# Editing a minibinder against a PaaI family thioesterase

The target is a PaaI family thioesterase from Bacillaceae.

Target sequence: MEPNKRKAILQKVEQYLQEANHEEVDVLDSLVTGIMKKKDGEYETYINAITQMSSLYLENGDYEIVIPIQPVIKNVVNMAHGGITATLIDTAMGSLVSKKLPSDQAVVTSEINIHYIKPGVGDYLRCVATLLNQGKRLCVTEAKVYSDEGKIVASGSGSFVIINKNR

Starting binder sequence: MKVEGDITEKERVNLMLMLKSGFFEKYAGSKEEADELKSIAKQLIVQYAREHLGDKKATEEDII

This is the structural model for those sequences.
């Protein structure tokens, strides 16, 4: 079974490439490169790999995530999809909380609120997350998303439930 | 292979995205050249973080 599925995938890729335009080829190349990097440990999740997330933990305790505005995340009017912007905000806030926890704990999103302020256009989005309160079982955060020109694209807040990984 | 240079926020972010996209692996002439270019990019990002983001303890391992 496994060899037949692998061959079918190769045939789909070959068929796609026969008629693909430049953008369609670039999208496929970026997605495959991303999952190859995920396989090699360079991305923690497939969502990170698809969106090409890169991050920094800042000295003041804030957390930054950046993503390119790729064709794969654009909406029908050629702007970053609002749902992808929300994913960026959620990931930045959740990763911030996760980095402040012991290795036997994790976080899950309880609530997220987002205000979309300006169009997500340009070369990339930069999200900075800030911890507002760290409770025993619940953390509250906020985040802001900026364009490559420094314009505020969106703001958000969220709460995260702390859970134990061990069983 | 020490590198010094004052780069902008936009240049810093673009270097981060190039590391994640596989840019250096795609366009370098060898694995060794790609690794060297990635090291240079990481040094510039770390230098930016130390000088402009107040992260005086930043290291190349902080880029994820």

All structures and binding outcomes here are computed predictions, with no experimental measurement behind them.

## Glu36Ala

The first candidate changes Glu36, a third-helix binder residue with no stable target contact, to alanine. In summary, Glu36Ala is predicted to be neutral. Alanine makes no contact either, suggesting that this side chain contributes little. The starting binder remains the template, the best design so far, from which each candidate is built and against which it is judged.

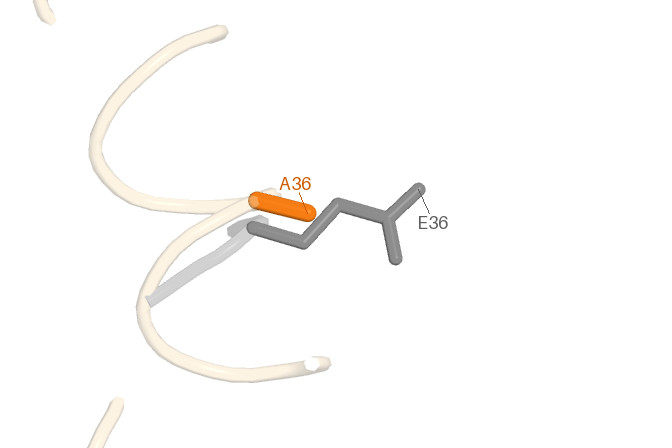
Glu36Ala, with no target residue near enough to draw; close-ups show the old side chain in gray, the new in orange and target residues in blue. Only one of the repeated predictions is pictured each time, with dashes for its possible hydrogen bonds; the text counts only contacts that most of the models share.

## Lys20Leu

Lys20, in the binder's first helix, hydrogen-bonds to the backbone of target Glu42 and, through its own backbone, to target Tyr43. It also lies against target Tyr43, Met53 and Ser54. Relative to the template, Lys20Leu is predicted to bind far more weakly. No reliable pose emerges, plausibly because leucine lacks both the reach and the terminal hydrogen-bond donor of lysine.

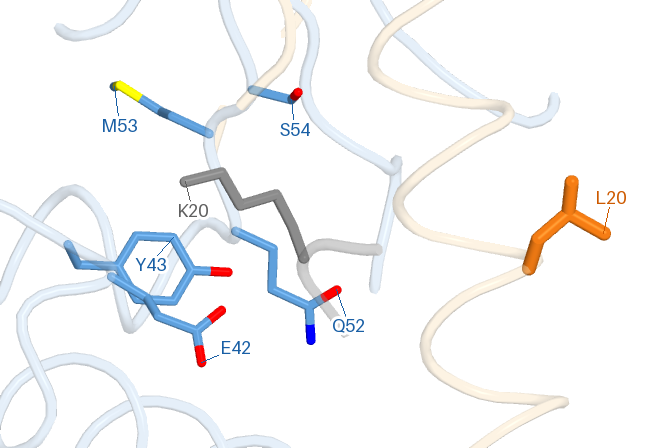
Lys20Leu, overlaid on the template's pose, with target Glu42, Tyr43, Met53 and Ser54.

## Met16Gln, His52Leu and Ile64Phe

Binder Met16 rests along target strand residues Ser54, Ser55 and Leu56. His52 has no stable contact, and the terminal Ile64 forms a backbone hydrogen bond with target Ser55. The predicted effect of the three edits is improved target engagement, and this candidate becomes the template.

Gln16 hydrogen-bonds to target Ser54, Phe64 leans on target Ser55, and Leu52 remains unengaged. Binder Lys38 also approaches the like-charged target Lys37. Pairing an amide with a serine may help, but no edit can be credited separately.

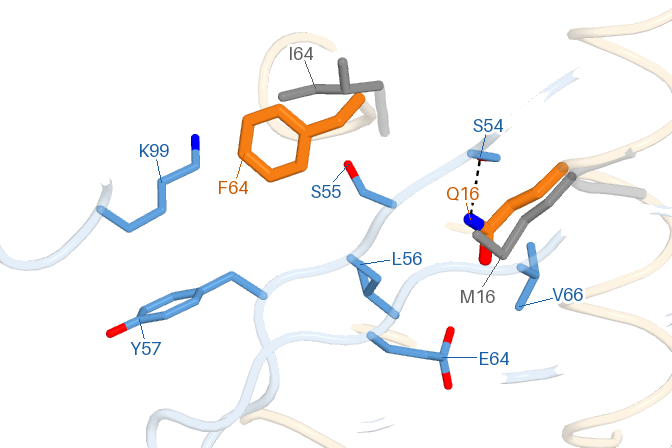
Met16Gln and Ile64Phe, with target Ser54, Ser55, Leu56 and Val66.

## Arg12Tyr

Arg12, in the binder's first helix, lies against target Leu56 and forms a salt bridge with target Glu64. In the computational screen, Arg12Tyr is predicted to weaken binding greatly. The candidate cannot be placed with confidence. Arginine probably suits this site because it offers an aliphatic stem to the leucine and a charged tip to the glutamate; tyrosine lacks that charge.

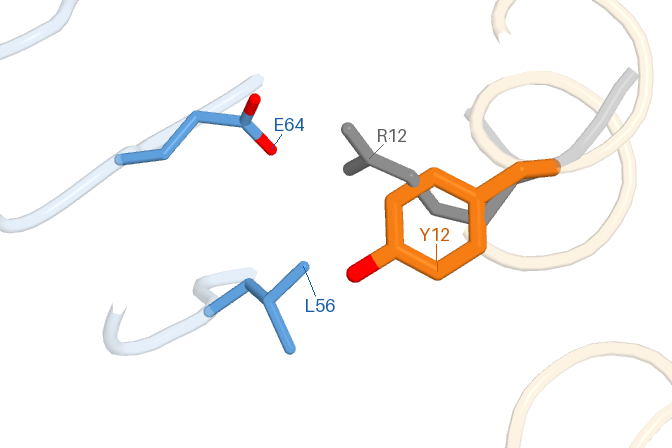
Arg12Tyr, overlaid on the template's pose, with target Leu56 and Glu64.

## Phe64Gln

The binder's terminal Phe64 leans on target Ser55. Introducing Phe64Gln is expected to make binding about the same. Glutamine trades that contact for a backbone hydrogen bond to the same serine, so an aromatic ring seems dispensable here. The template keeps Phe64.

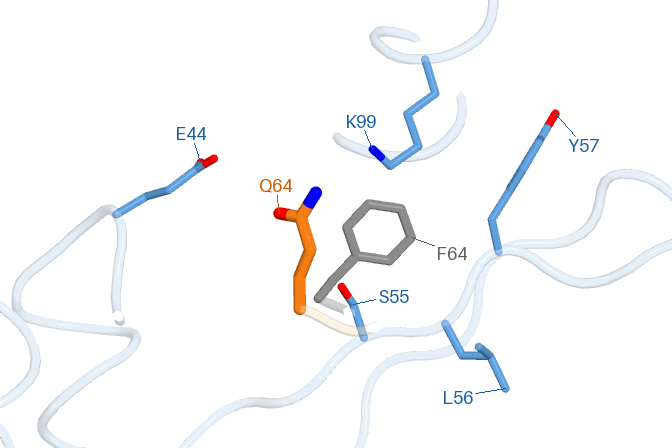
Phe64Gln, with target Ser55, Leu56 and Tyr57.

## Leu53Arg

Leu53, in the binder's third helix, sits against target Leu58 and Glu59. Taken on its own, Leu53Arg appears to favor binding in the model, and it enters the template.

Arg53 lies along target Tyr57 and hydrogen-bonds to its backbone, while binder Gln16 gains a hydrogen bond to the backbone of target Ser55. The likely advantage is that arginine can both cover the strand and donate to a backbone carbonyl, which leucine's side chain cannot do.

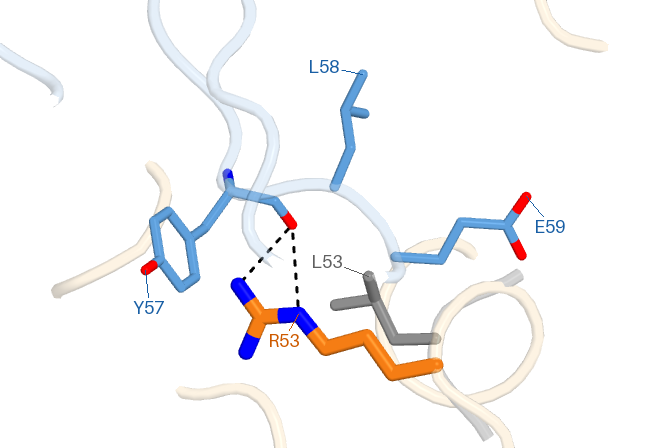
Leu53Arg, with target Tyr57, Leu58 and Glu59.

## Ala49Val

Ala49, a turn earlier in the same binder helix, only grazes target Leu56. In summary, Ala49Val is a predicted improvement and is carried forward.

Valine itself merely brushes target Leu56 and Tyr57, but binder Gln16 and Ile45 now close against Leu56. Better hydrophobic enclosure of that leucine may outweigh two accompanying changes: Gln16 loses its bond to the target Ser55 backbone, and binder Arg12 nears the like-charged target Arg126.

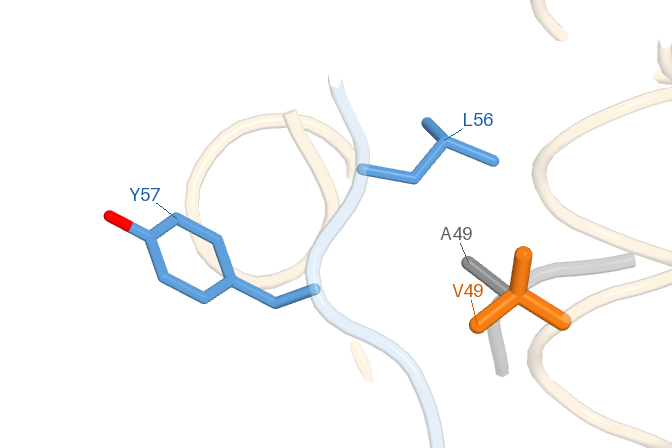
Ala49Val, with target Leu56 and Tyr57.

## Arg12Tyr with Arg53 and Val49 present

In the updated template, binder Arg12 still contacts target Leu56 and Glu64, with target Arg126 close by. Against this template, Arg12Tyr is predicted to bind far more weakly.

This time a pose is available. Tyrosine touches both original partners and hydrogen-bonds to target Glu64, but the salt bridge is gone. Some packing is gained elsewhere, while binder Glu9, Ile45 and Leu52 each lose some. A neutral hydrogen bond thus seems a poor substitute for the charge pair.

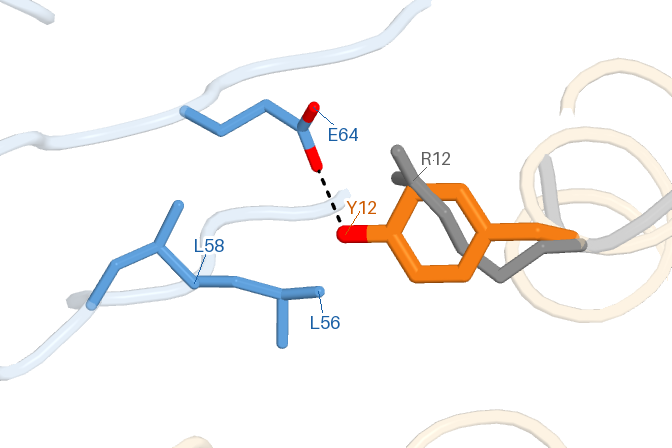
Arg12Tyr, with target Leu56, Leu58 and Glu64.

## Leu52Phe, Asp62Met and Phe64Met

Binder Leu52 now rests on target Leu58 and Glu59. In the binder's tail, Asp62 grazes target Tyr57 and Phe64 covers target Leu56. Predicted target engagement is reduced by these edits, so the template stands.

Phe52 holds no stable contact, Met62 skims the target strand, and Met64 makes a backbone hydrogen bond with target Ser55. Binder Arg53 exchanges its bond to the target Tyr57 backbone for a salt bridge with target Glu64. Lost packing on the target leucines may explain the decline, though the edits cannot be separated.

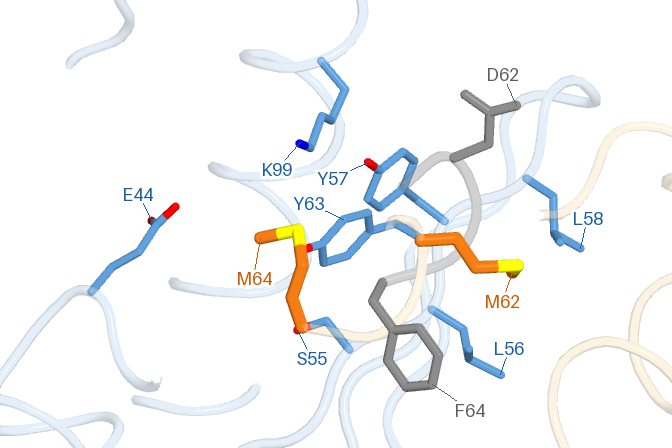
Phe64Met and Asp62Met, with the previous binder overlaid on the new pose, beside target Ser55, Leu56, Tyr57 and Leu58.

## Tyr27Asn

Tyr27, in the binder's second helix, has no lasting contact with the target. The screen predicts that Tyr27Asn leaves binding essentially unchanged. Asparagine is equally uninvolved, consistent with a position outside the interface, and the template keeps tyrosine.

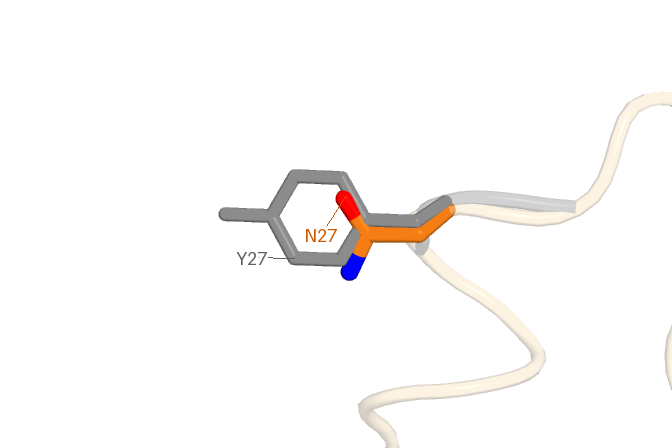
Tyr27Asn, with no target residue close enough to draw.

## Leu17His

Leu17, in the binder's first helix, nestles among target Val66, Ile67, Pro68 and Tyr124. Introducing Leu17His is expected to make binding much weaker. The model finds no dependable pose, probably because a polar imidazole is ill suited to burial against this largely hydrophobic patch.

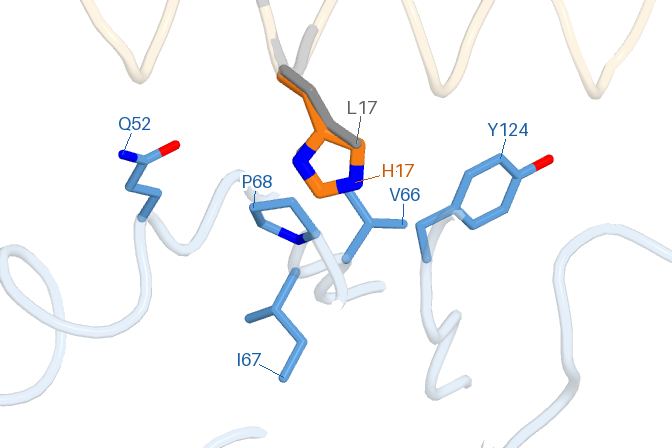
Leu17His, overlaid on the template's pose, with target Val66, Ile67, Pro68 and Tyr124.

## Glu9Asn, Glu25Asp and Leu52Phe

Binder Glu9 forms a salt bridge with target Arg126, and binder Glu25 forms one with target Lys37, despite lying near target Glu42. Leu52 rests on target Leu58 and Glu59. Taken together, the edits appear to disfavor binding strongly in the model.

Asn9 scarcely reaches the arginine, Asp25 and Phe52 lack stable contacts, and binder Arg53 loses its backbone partner. Aspartate keeps the charge but may be too short to bridge, although no single loss can be blamed.

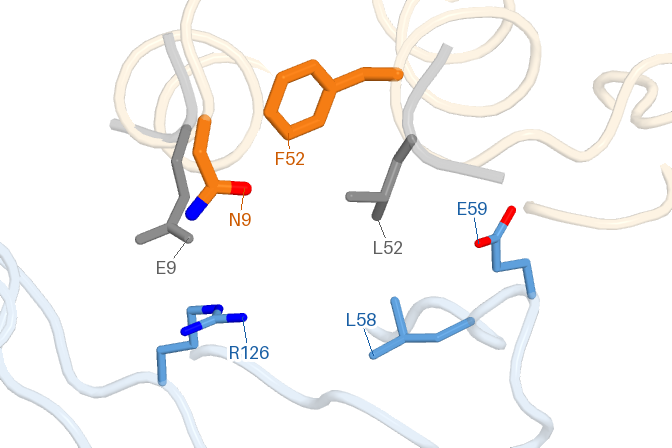
Glu9Asn and Leu52Phe, with target Leu58, Glu59 and Arg126.

## Tyr27Asn, Glu36Ala and Asp62Asn

Binder Tyr27 and Glu36 have no stable target contacts, and Asp62 only grazes target Tyr57. In summary, the combination is a predicted improvement and becomes the template.

The edited residues engage the target no more than before. Elsewhere, binder Val49 and Ile63 settle onto target Leu56 as Ile45 leaves it, and binder Arg12 is no longer close to target Arg126. Tyr27Asn and Glu36Ala were each about neutral alone on earlier templates, but Asp62Asn is not tested alone, and the local contacts do not explain the gain.

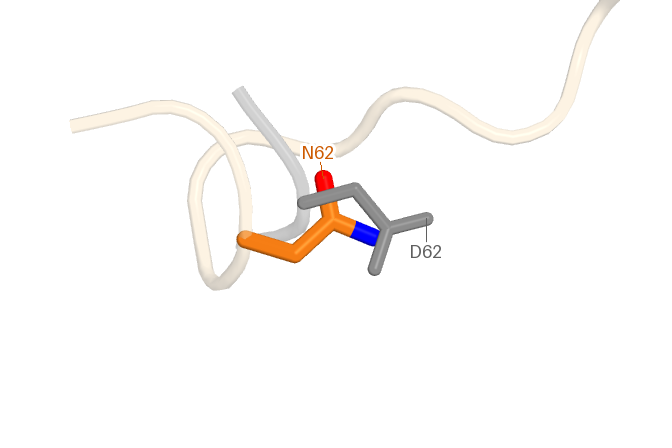
Asp62Asn, with no target residue close enough to draw.

## Glu25Ser

Glu25, in the binder's second helix, pairs with Lys37 on a target helix and lies near target Glu42. Compared with the template, Glu25Ser is predicted to bind far more weakly. Serine makes no stable contact. The salt bridge therefore seems worth more than any relief from the neighboring acid, and Asp25's earlier failure to form it suggests that length matters alongside charge.

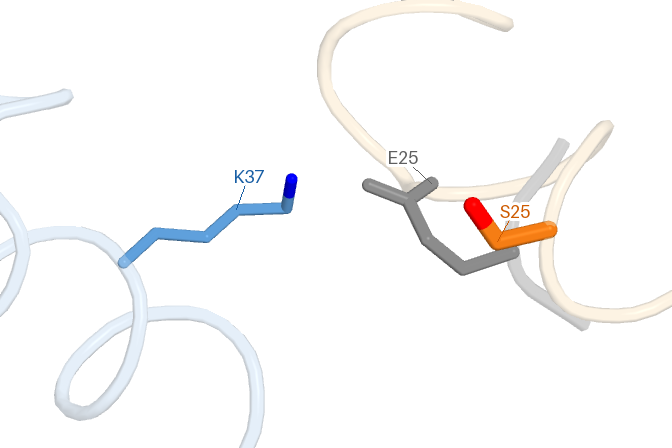
Glu25Ser, with target Lys37.

## Lys20Tyr

Binder Lys20 still hydrogen-bonds with target Glu42 and Tyr43 and lies against Tyr43, Met53 and Ser54. The predicted effect of Lys20Tyr is sharply reduced target engagement.

Of these partners, tyrosine retains only Ser54, and its backbone bonds to target Lys37 instead. Binder Leu17 loses target Ile67 and Pro68, and the Glu25 salt bridge breaks. Together with Lys20Leu, this suggests that the site needs a slender, flexible donor that neither a branched nor an aromatic side chain supplies.

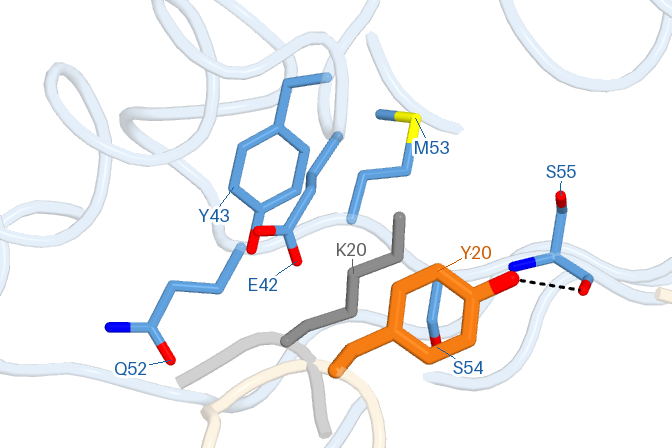
Lys20Tyr, with target Glu42, Tyr43, Met53 and Ser54.

## Glu9Leu, Arg53Lys and Phe64Met

Binder Glu9 pairs with target Arg126, Arg53 bonds to the target Tyr57 backbone and touches Glu59, and Phe64 covers target Leu56. The screen predicts that these edits weaken binding greatly.

Leu9 still touches the arginine but cannot form a salt bridge. Lys53 and Met64 make no stable contacts, and binder Leu52 also disengages. Positive charge alone may not suffice at position 53, though the accompanying edits leave this uncertain.

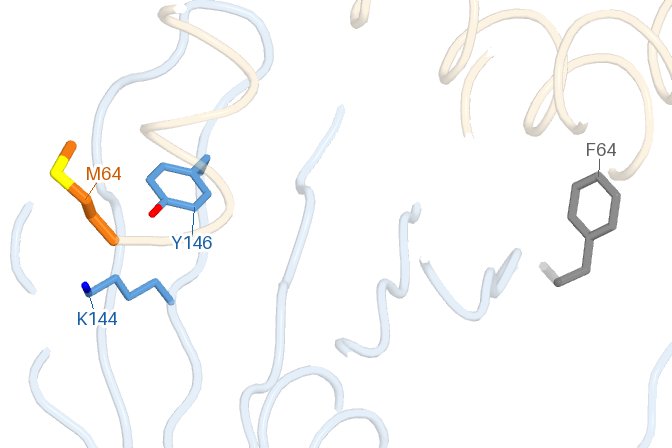
Phe64Met, with the previous binder overlaid on the new pose, beside target Lys144 and Tyr146.

## Lys26Asp, Leu52Tyr and Arg53Glu

Binder Lys26 forms a salt bridge with target Asp29, while Leu52 and Arg53 engage the target strand from Tyr57 to Glu59. Introducing these edits is expected to make binding much weaker.

Asp26 now faces a like charge, Tyr52 has no stable contact, and Glu53 touches target Leu58 without the backbone bond. Binder Ile63 also loses its hold on the strand. Repulsion and lost strand contacts are both plausible causes.

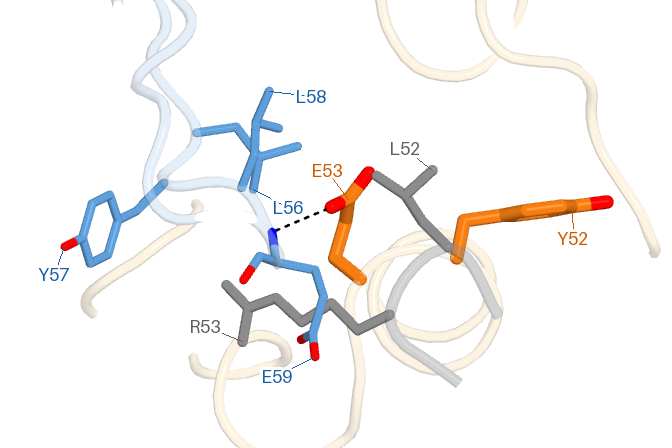
Arg53Glu and Leu52Tyr, with target Leu56, Tyr57, Leu58 and Glu59.

## Gln16Met, Leu52Glu and Arg53Tyr

Binder Gln16 hydrogen-bonds to target Ser54 and touches Leu56. Leu52 rests on target Leu58 and Glu59, and Arg53 bonds to the target Tyr57 backbone. Taken together, the edits appear to disfavor binding strongly in the model.

Met16 keeps both neighbors without the hydrogen bond, Glu52 disengages, and Tyr53 touches only target Leu58. Binder Asp55 also approaches the like-charged target Glu59. The lost hydrogen bonds and packing may all contribute.

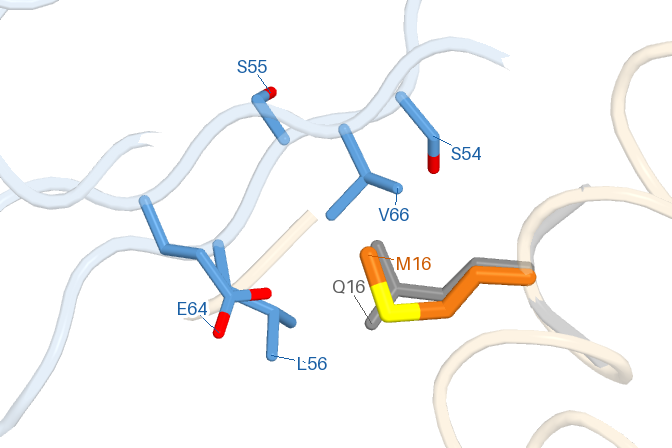
Gln16Met, with target Ser54, Ser55 and Leu56.

## The resulting design and the target's preferences

The best design carries Met16Gln, Tyr27Asn, Glu36Ala, Ala49Val, His52Leu, Leu53Arg, Asp62Asn and Ile64Phe. It is predicted to bind far better than the starting binder, with a confidently modelled interface.

Final binder sequence: MKVEGDITEKERVNLQLMLKSGFFEKNAGSKEEADALKSIAKQLIVQYVRELRGDKKATEENIF

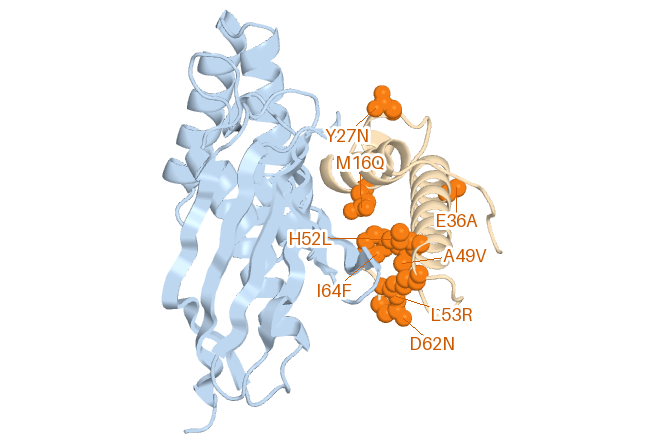
The final complex, with the target in pale blue, the binder in pale orange and side chains that differ from the start as orange spheres.

The predictions favor a first binder helix that combines hydrophobic packing with long charged side chains. Val13 and Leu17 cover the patch around target Val66 and Tyr124, Arg12 pairs with target Glu64, and Lys20 reaches the target Glu42 backbone. In the second helix, Glu25 supplies the charge and length to meet target Lys37. Single edits support positions 12, 17, 20 and 25 directly; the case for Glu9, Gln16 and Lys26 rests on grouped edits.

Along the target strand from Ser54 to Glu59, the models favor nonpolar cover for Leu56, including binder Val49, and arginine at position 53 to bond with the backbone. Leucine appears to suit position 52, although its replacements were all made in combination. Positions 27, 36 and 64 tolerate the single edits tried. The predictions argue against shortening or neutralizing the salt-bridge partners, facing target acids with more acid, placing a polar ring at position 17, and replacing Arg12 or Lys20 with bulky uncharged residues.